# Substitutions in a minibinder against a PqqA binding protein

The target was a PqqA binding protein from Alphaproteobacteria, and the sequence used may represent a single domain of it.

Target sequence: MSSPLPTPPVRVTEDDCPGFSRGYRLQHDRVREQWVIQAPERALLADPIAVAILQELDGQTRLGTVIDRLATRYEAPREQIATDVLALLSELTEKRILRL

Its site was a mostly helical surface, modelled here in complex with a 79-residue minibinder.

Starting binder sequence: SSPREDRLTLRLVAYAVAKAGGDKKKAEEALNEFITMFRRAPKSKQEEHLKEFKEILEKSFDKLPEEVRKKIEEFLKDQ

Here is the predicted structure of the unmutated complex.
Amino acid sequence: MSSPLPTPPVRVTEDDCPGFSRGYRLQHDRVREQWVIQAPERALLADPIAVAILQELDGQTRLGTVIDRLATRYEAPREQIATDVLALLSELTEKRILRL
Amino acid sequence: SSPREDRLTLRLVAYAVAKAGGDKKKAEEALNEFITMFRRAPKSKQEEHLKEFKEILEKSFDKLPEEVRKKIEEFLKDQ
Repeated sequence: MSSPLPTPPVRVTEDDCPGFSRGYRLQHDRVREQWVIQAPERALLADPIAVAILQELDGQTRLGTVIDRLATRYEAPREQIATDVLALLSELTEKRILRL
Repeated sequence: SSPREDRLTLRLVAYAVAKAGGDKKKAEEALNEFITMFRRAPKSKQEEHLKEFKEILEKSFDKLPEEVRKKIEEFLKDQ
């Protein structure tokens, strides 16, 4: 049994189709060879897995589809991956980086 | 990156190591990625990530190529 992280107040579900909020986008910083989430007044570092997920969030793709693809790519237990992805994206939605 | 990003990344790459089977190239590529991302994670979280890595590999370790197993053992000793 893993220790739970704090539950975000906003809950994203597999039926949601998230997208970036206005003023936010992914951008590749070629000088530093890293991906960032470009915000209105700053940039936020993102891990490669987070980038792969965020690149699929166009406001019209079911999150369950994104989770299926990720679990298949890495041959990982779907239930565990779903829990982690939903928690991550709920956090980003709470921070208003994503919208539902 | 955040703790949730680190956990997700490290778990997925650990599963890629575990599922490589006898494919040495696939196993080495996944292991190198895991080590790279592991060292980027905060030191305070590294013990937890290492525990999860060991758990994910528990049933598949003996199926990995000998050279890969030795690299994993050396990595674990350095931590």

The site had a hydrophobic patch that included target Ile49, Ala50, Ile53, Tyr74, Ile81, Val85 and Leu88. Around it lay polar and charged target residues, among them Asp47, Glu75, Gln80, Asp84, Glu91 and Lys95. The starting binder laid its first helix across this surface, while its second helix met target Asp47 and Pro48.

All structures and binding outcomes were computed rather than measured, with each verdict resting on how a predicted interface was rated.

## Trial 1: Met37→Val

The starting binder was changed by Met37→Val, in helix 2. What followed was a predicted enhancement of binding. The methionine had rested against target Asp47 and Pro48, whereas the shorter valine only grazed Asp47. Nearby, binder Arg40 formed a salt bridge with that same aspartate. Shortening the side chain may have made room for a charged partner better suited to a carboxylate. The variant became the current lead.

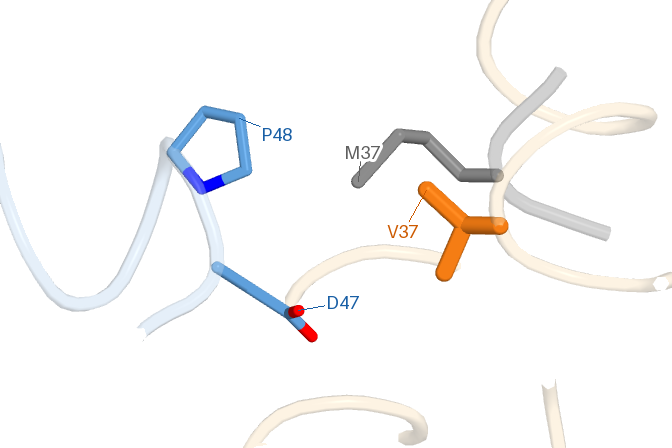
Met37→Val beside target Asp47 and Pro48, with the old side chain in gray, the new one in orange and target residues in blue. These views use one predicted model apiece and draw its polar contacts as dashes; the text counts only contacts that most of the models share.

## Trial 2: Val13→Ala

In the prediction, the Val13→Ala variant seemed to bind more strongly than the current lead. The valine, in helix 1, had no lasting contact with the target, and the alanine only brushed target Ile49.

Most of the change came elsewhere. Binder Leu8 reached target Ile53, and binder Ser2 and Arg11 gained hydrogen bonds to target Glu91 and Gln80, respectively. Losses included a salt bridge from binder Arg7 to target Asp84. Alanine is smaller than valine and more comfortable in a helix, so it may have let helix 1 seat differently. The substitution was kept.

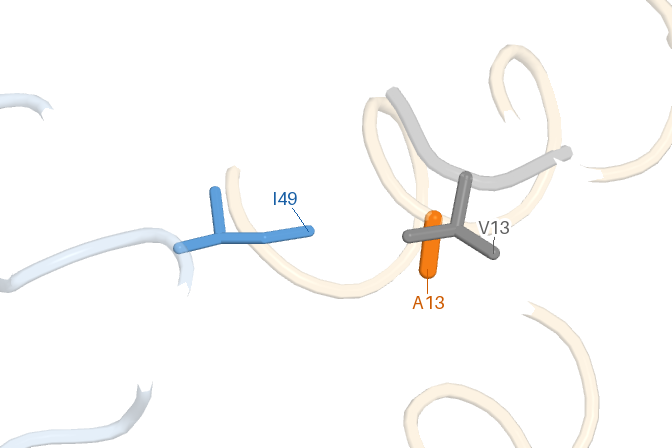
Val13→Ala shown with target Ile49.

## Trial 3: Glu5→Leu

Glu5→Leu was a computed gain for binding. The glutamate, near the start of helix 1, had held a negative charge close to target Asp47. The leucine instead nestled against target Ala50 and Leu88, and binder Leu12 picked up a contact with target Ile53. The benefit probably came from easing charge repulsion while placing a nonpolar side chain on nonpolar surface. Leu5 was carried forward.

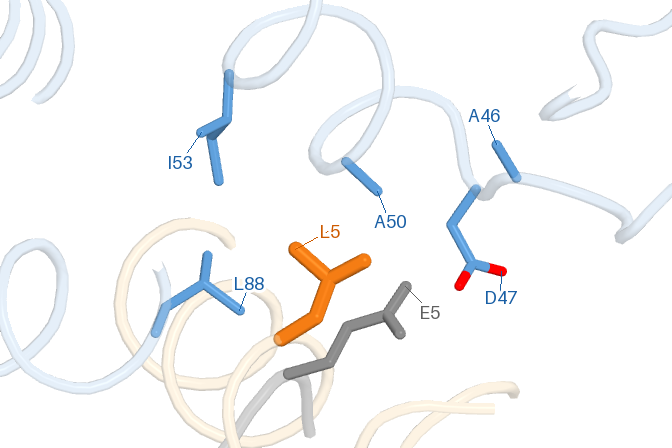
Glu5→Leu among target Ala46, Asp47, Ala50, Ile53 and Leu88.

## Trial 4: Pro3→Gln

As for Pro3→Gln, it left predicted affinity about where it was. The proline at the head of helix 1 had only skimmed target Glu91, and the glutamine found no regular partner on the target. Little interface was lost or made, and the current lead retained Pro3.

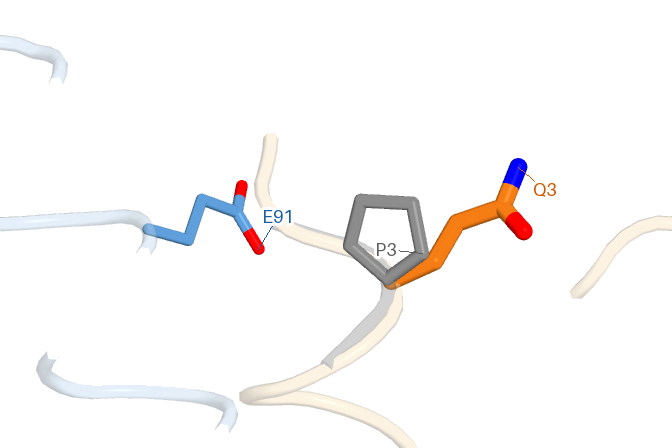
Pro3→Gln shown with target Glu91.

## Trial 5: Glu33→Gln

In modelled binding, the Glu33→Gln variant was essentially unchanged. Binder Glu33, in helix 2, lay against target Pro48 and Ile49 and hydrogen-bonded to the Ile49 backbone, but it also sat near the like charge of target Asp47. Glutamine preserved the packing and gave up both the repulsion and the hydrogen bond, changes that may have cancelled. It was not adopted.

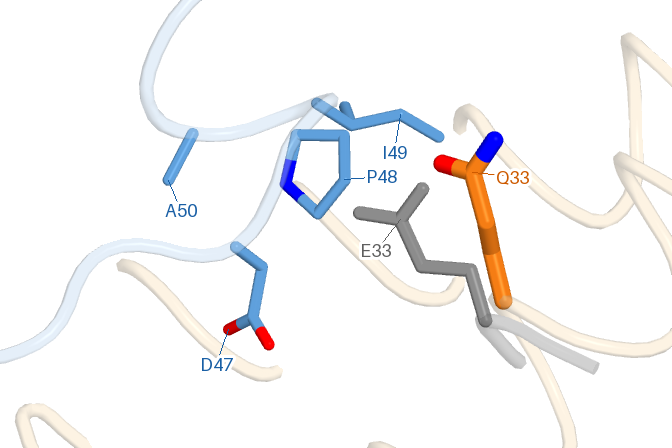
Glu33→Gln beside target Asp47, Pro48, Ile49 and Ala50.

## Trial 6: Glu33→Met

The predicted effect of Glu33→Met on binding was unfavorable. Methionine also removed the charge, but it lost the backbone hydrogen bond and the close packing, making only glancing contact with target Ile49 and Tyr74. The hydrogen bonds from binder Ser2 to target Glu91 and from binder Arg11 to target Gln80 disappeared too. Relief of repulsion apparently could not pay for a poorer fit, and Glu33 stayed.

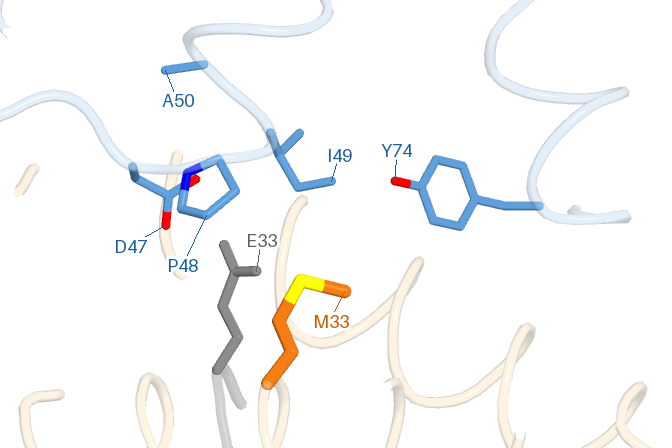
Glu33→Met with target Asp47, Pro48, Ile49 and Tyr74.

## Trial 7: Glu33→His

The binder was altered by Glu33→His, and a large predicted impairment of binding followed. Histidine still lay against target Pro48 and Ile49, without the backbone hydrogen bond. Glutamine had done the same at no evident cost, so the local contacts did not explain the drop. Binder Leu12 lost touch with target Ile53, hinting that the rigid ring disturbed the seating of helix 1. The variant was set aside.

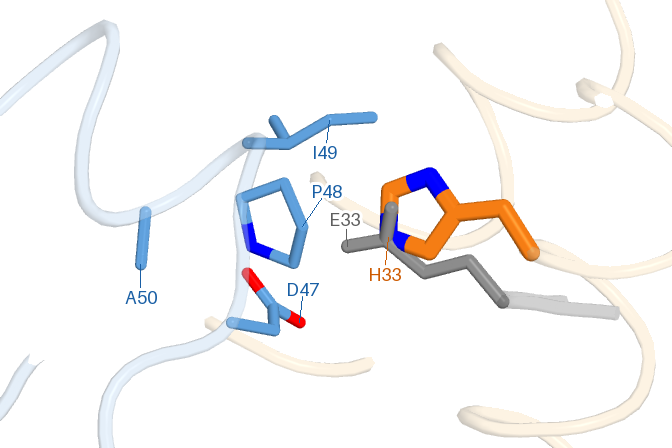
Glu33→His next to target Asp47, Pro48, Ile49 and Ala50.

## Trial 8: Arg4→Ala and Glu33→Ser

The variant carrying Arg4→Ala and Glu33→Ser appeared, as modelled, to bind more strongly than the current lead. In helix 1, Arg4 had lain along target Ala87, Leu88 and Glu91, with a salt bridge to the last. Alanine kept contact with Leu88 and Glu91, and its backbone hydrogen-bonded to that glutamate. The backbone of binder Ser1 also bonded to target Lys95.

In helix 2, Ser33 touched target Ile49 and replaced the repulsion at target Asp47 with a hydrogen bond, although binder Arg40 lost its salt bridge there. A small hydroxyl suits a carboxylate, as do the free backbone amides at the start of a helix, so either substitution could have helped. Neither was tested alone, and both entered the current lead.

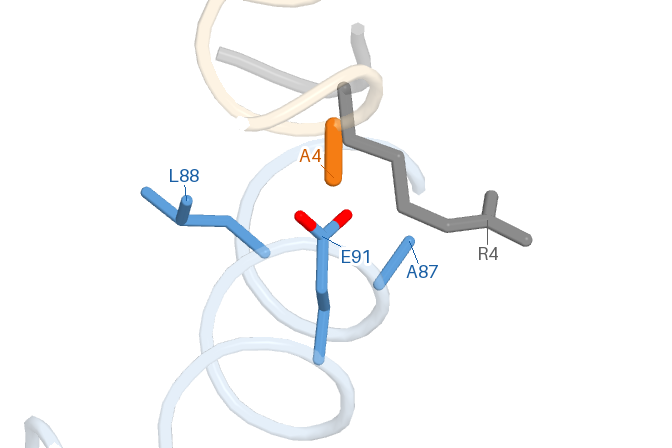
Arg4→Ala beside target Ala87, Leu88 and Glu91.

## Trial 9: Lys19→Met and Ser33→Tyr

Together, Lys19→Met and Ser33→Tyr were a large predicted loss for binding. In helix 1, methionine kept the lysine's contacts with target Tyr74 and Glu75 and added Arg73, but offered no positive charge beside the glutamate. Binder Tyr33 covered target Pro48 and Ile49 and gave up the hydrogen bond to Asp47. The backbone bonds from binder Ser1 and Ala4 to the target also vanished.

The result echoed histidine, suggesting that rings fitted poorly at position 33, though Met19 may have shared the blame. Neither substitution was kept.

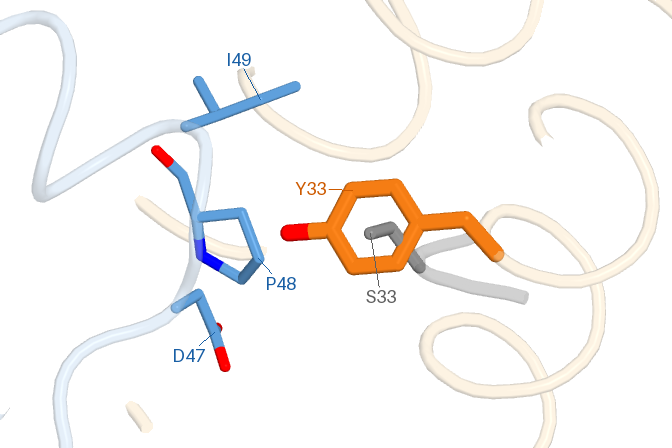
Ser33→Tyr with target Asp47, Pro48 and Ile49.

## Trial 10: Pro3→Glu

Pro3→Glu left computed affinity for the target much as it was. The proline had lightly brushed target Glu91 and Lys95, and the glutamate brushed only Glu91. As with glutamine, the side chain seemed too peripheral to matter much. The current lead stood.

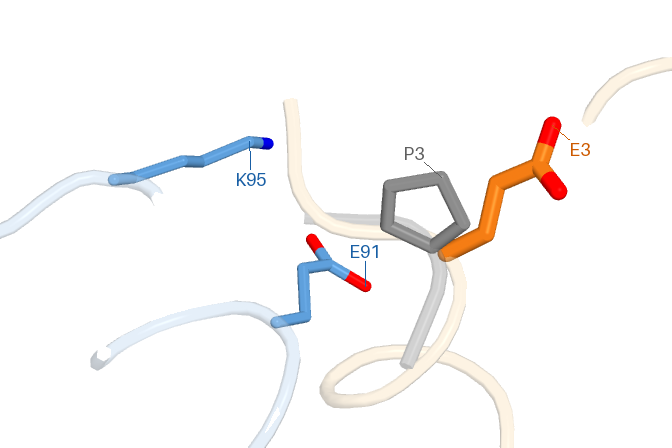
Pro3→Glu near target Glu91 and Lys95.

## Trial 11: Pro3→Val and Leu12→Phe

Binding-wise, the variant with Pro3→Val and Leu12→Phe was predicted to be severely impaired. Binder Val3 made no persistent target contact. Binder Leu12, midway along helix 1, had sat among target Ile49, Ile53, Tyr74 and Ile81, and phenylalanine reached all of these plus Leu70. However, binder Thr9 left target Ile49, binder Ala4 stopped packing against target Glu91, and binder Ser1 lost its bond to target Lys95.

Since position 3 had tolerated other changes, an oversized ring was the likelier cause, although this pairing could not prove it. Both substitutions were dropped.

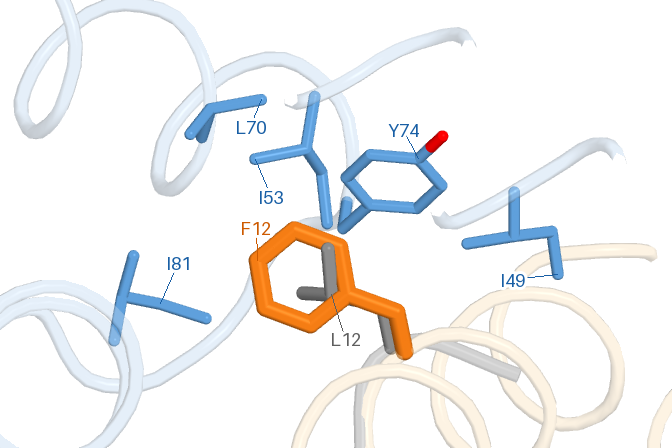
Leu12→Phe among target Ile49, Ile53, Leu70, Tyr74 and Ile81.

## Trial 12: Tyr15→His

For Tyr15→His, the computed effect on binding was about null. The tyrosine, in helix 1, had lain over target Tyr74, Ala76 and Pro77 and hydrogen-bonded to target Gln80. Histidine held on to only Tyr74 and Ala76, while binder Arg7 gained a salt bridge to target Asp84. The smaller ring may have covered enough surface, perhaps helped by that bridge. Tyr15 remained.

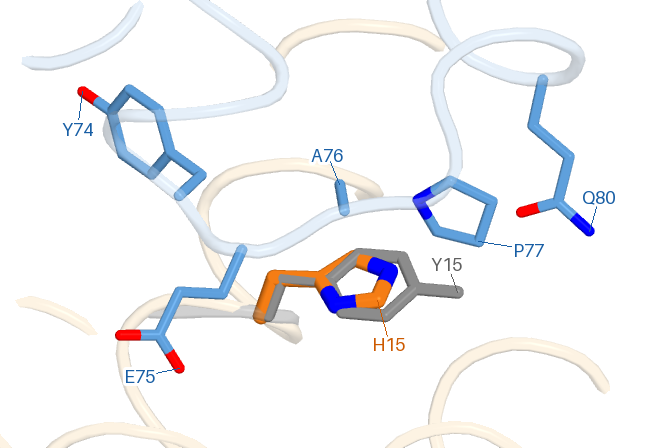
Tyr15→His with target Tyr74, Ala76, Pro77 and Gln80.

## Trial 13: Arg11→Trp and Tyr15→Gly

The binder received Arg11→Trp and Tyr15→Gly, both in helix 1. What followed was a steep fall in predicted binding. Tryptophan lay against target Pro77, Gln80 and Ile81, but forfeited the arginine's hydrogen bond to Gln80 and salt bridge to target Asp84. Glycine retained only a faint contact with target Tyr74, and may also have destabilized the helix. The two costs could not be separated, and the pair was discarded.

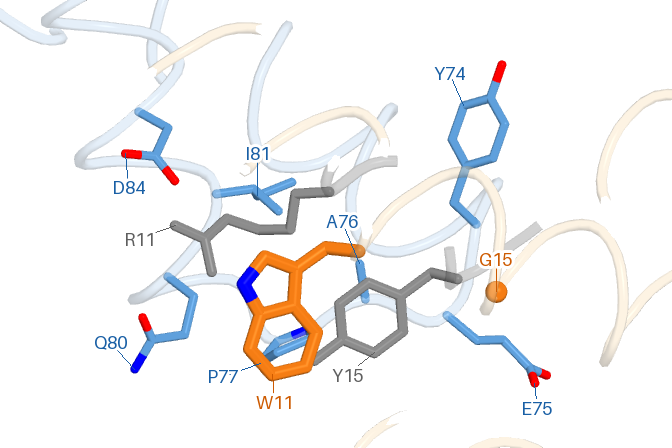
Arg11→Trp and Tyr15→Gly with target Tyr74, Pro77, Gln80, Ile81 and Asp84.

## Trial 14: Tyr15→Asn

The Tyr15→Asn variant seemed, by prediction, to bind less strongly than the current lead. Asparagine contacted only target Ala76, and binder Lys19 also came away from target Tyr74. Histidine had shed the hydrogen bond to target Gln80 without evident penalty, so the loss here more plausibly came from leaving Tyr74 less covered. The substitution was not kept.

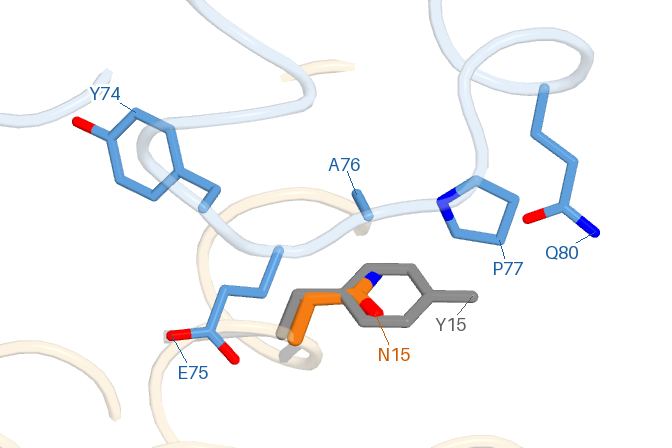
Tyr15→Asn beside target Tyr74, Ala76, Pro77 and Gln80.

## Trial 15: Leu12→Lys

Leu12→Lys was a heavy loss for modelled binding. The variant could not be placed reliably on the target, so no new contacts could be read. The leucine had occupied a hydrophobic pocket, where burying a charge would probably have been costly. The current lead kept Leu12.

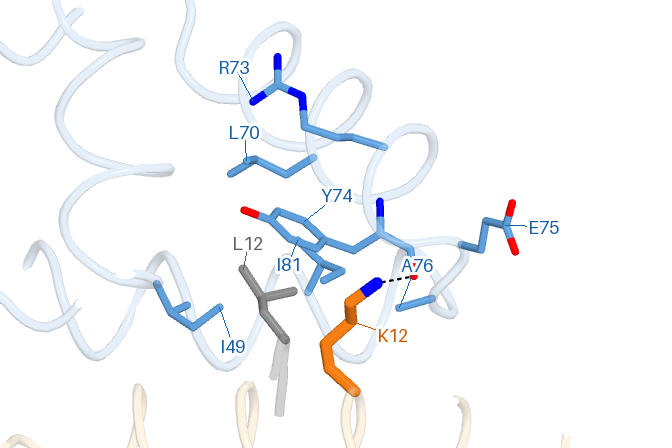
Leu12→Lys shown with target Ile49, Leu70, Tyr74 and Ile81.

## Trial 16: Phe53→Met

As for Phe53→Met, expected affinity stayed about the same. Neither side chain at this position in binder helix 3 engaged the target consistently. Binder Arg7 gained a salt bridge with target Asp84, and binder Ser33 lost its packing against target Ile49, presumably through small indirect shifts. The substitution was not carried forward.

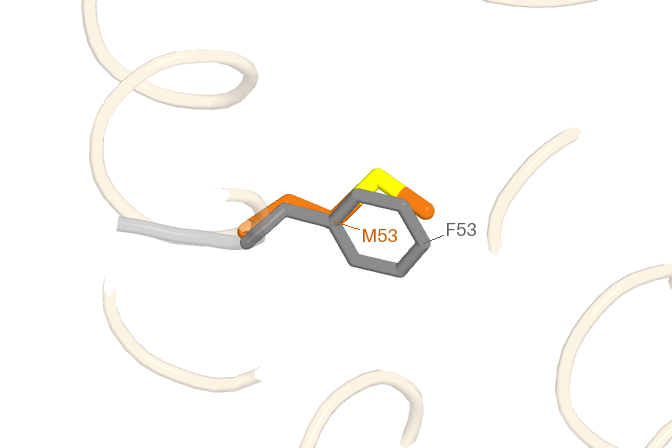
Phe53→Met in the binder, with no target residue near enough to be drawn.

## The final design and what the target wanted

The best design was the trial 8 variant, which carried Arg4→Ala, Glu5→Leu, Val13→Ala, Glu33→Ser and Met37→Val. Its predicted binding was far better than that of the start, and its interface was modelled with confidence.

Final binder sequence: SSPALDRLTLRLAAYAVAKAGGDKKKAEEALNSFITVFRRAPKSKQEEHLKEFKEILEKSFDKLPEEVRKKIEEFLKDQ

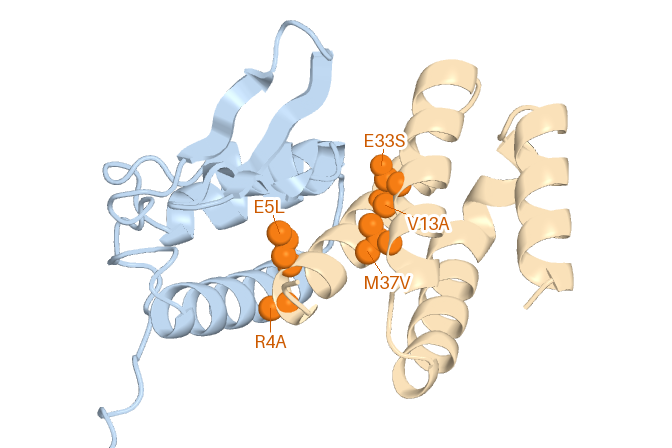
The whole final complex, with the target in pale blue, the binder in pale orange and side chains that differ from the start as orange spheres.

The predictions favored a helix presenting aliphatic side chains to the target's hydrophobic patch. Binder Leu5, Leu8 and Leu12 converged on target Ile53, with binder Thr9 against target Ile49, and alanine was preferred to valine at binder position 13. At binder position 15, an aromatic ring over target Tyr74 and Ala76 was favored, with tyrosine and histidine serving about equally.

Polar contacts lined the rim. Binder Arg11 engaged target Gln80 and Asp84, binder Lys19 lay beside target Glu75, and the binder's first few residues hydrogen-bonded to target Glu91 and Lys95, though none of these contributions was isolated. Facing target Asp47, the favored design had the compact Ser33 and Val37 on helix 2. Binder positions 3 and 53 were indifferent to the single substitutions tried.

On the binder, the predictions disfavored glutamate at position 5, lysine at 12, asparagine at 15, and methionine or histidine at 33. Phenylalanine at 12, tyrosine at 33, and tryptophan at 11 with glycine at 15 also looked worth avoiding, on the less certain evidence of paired substitutions.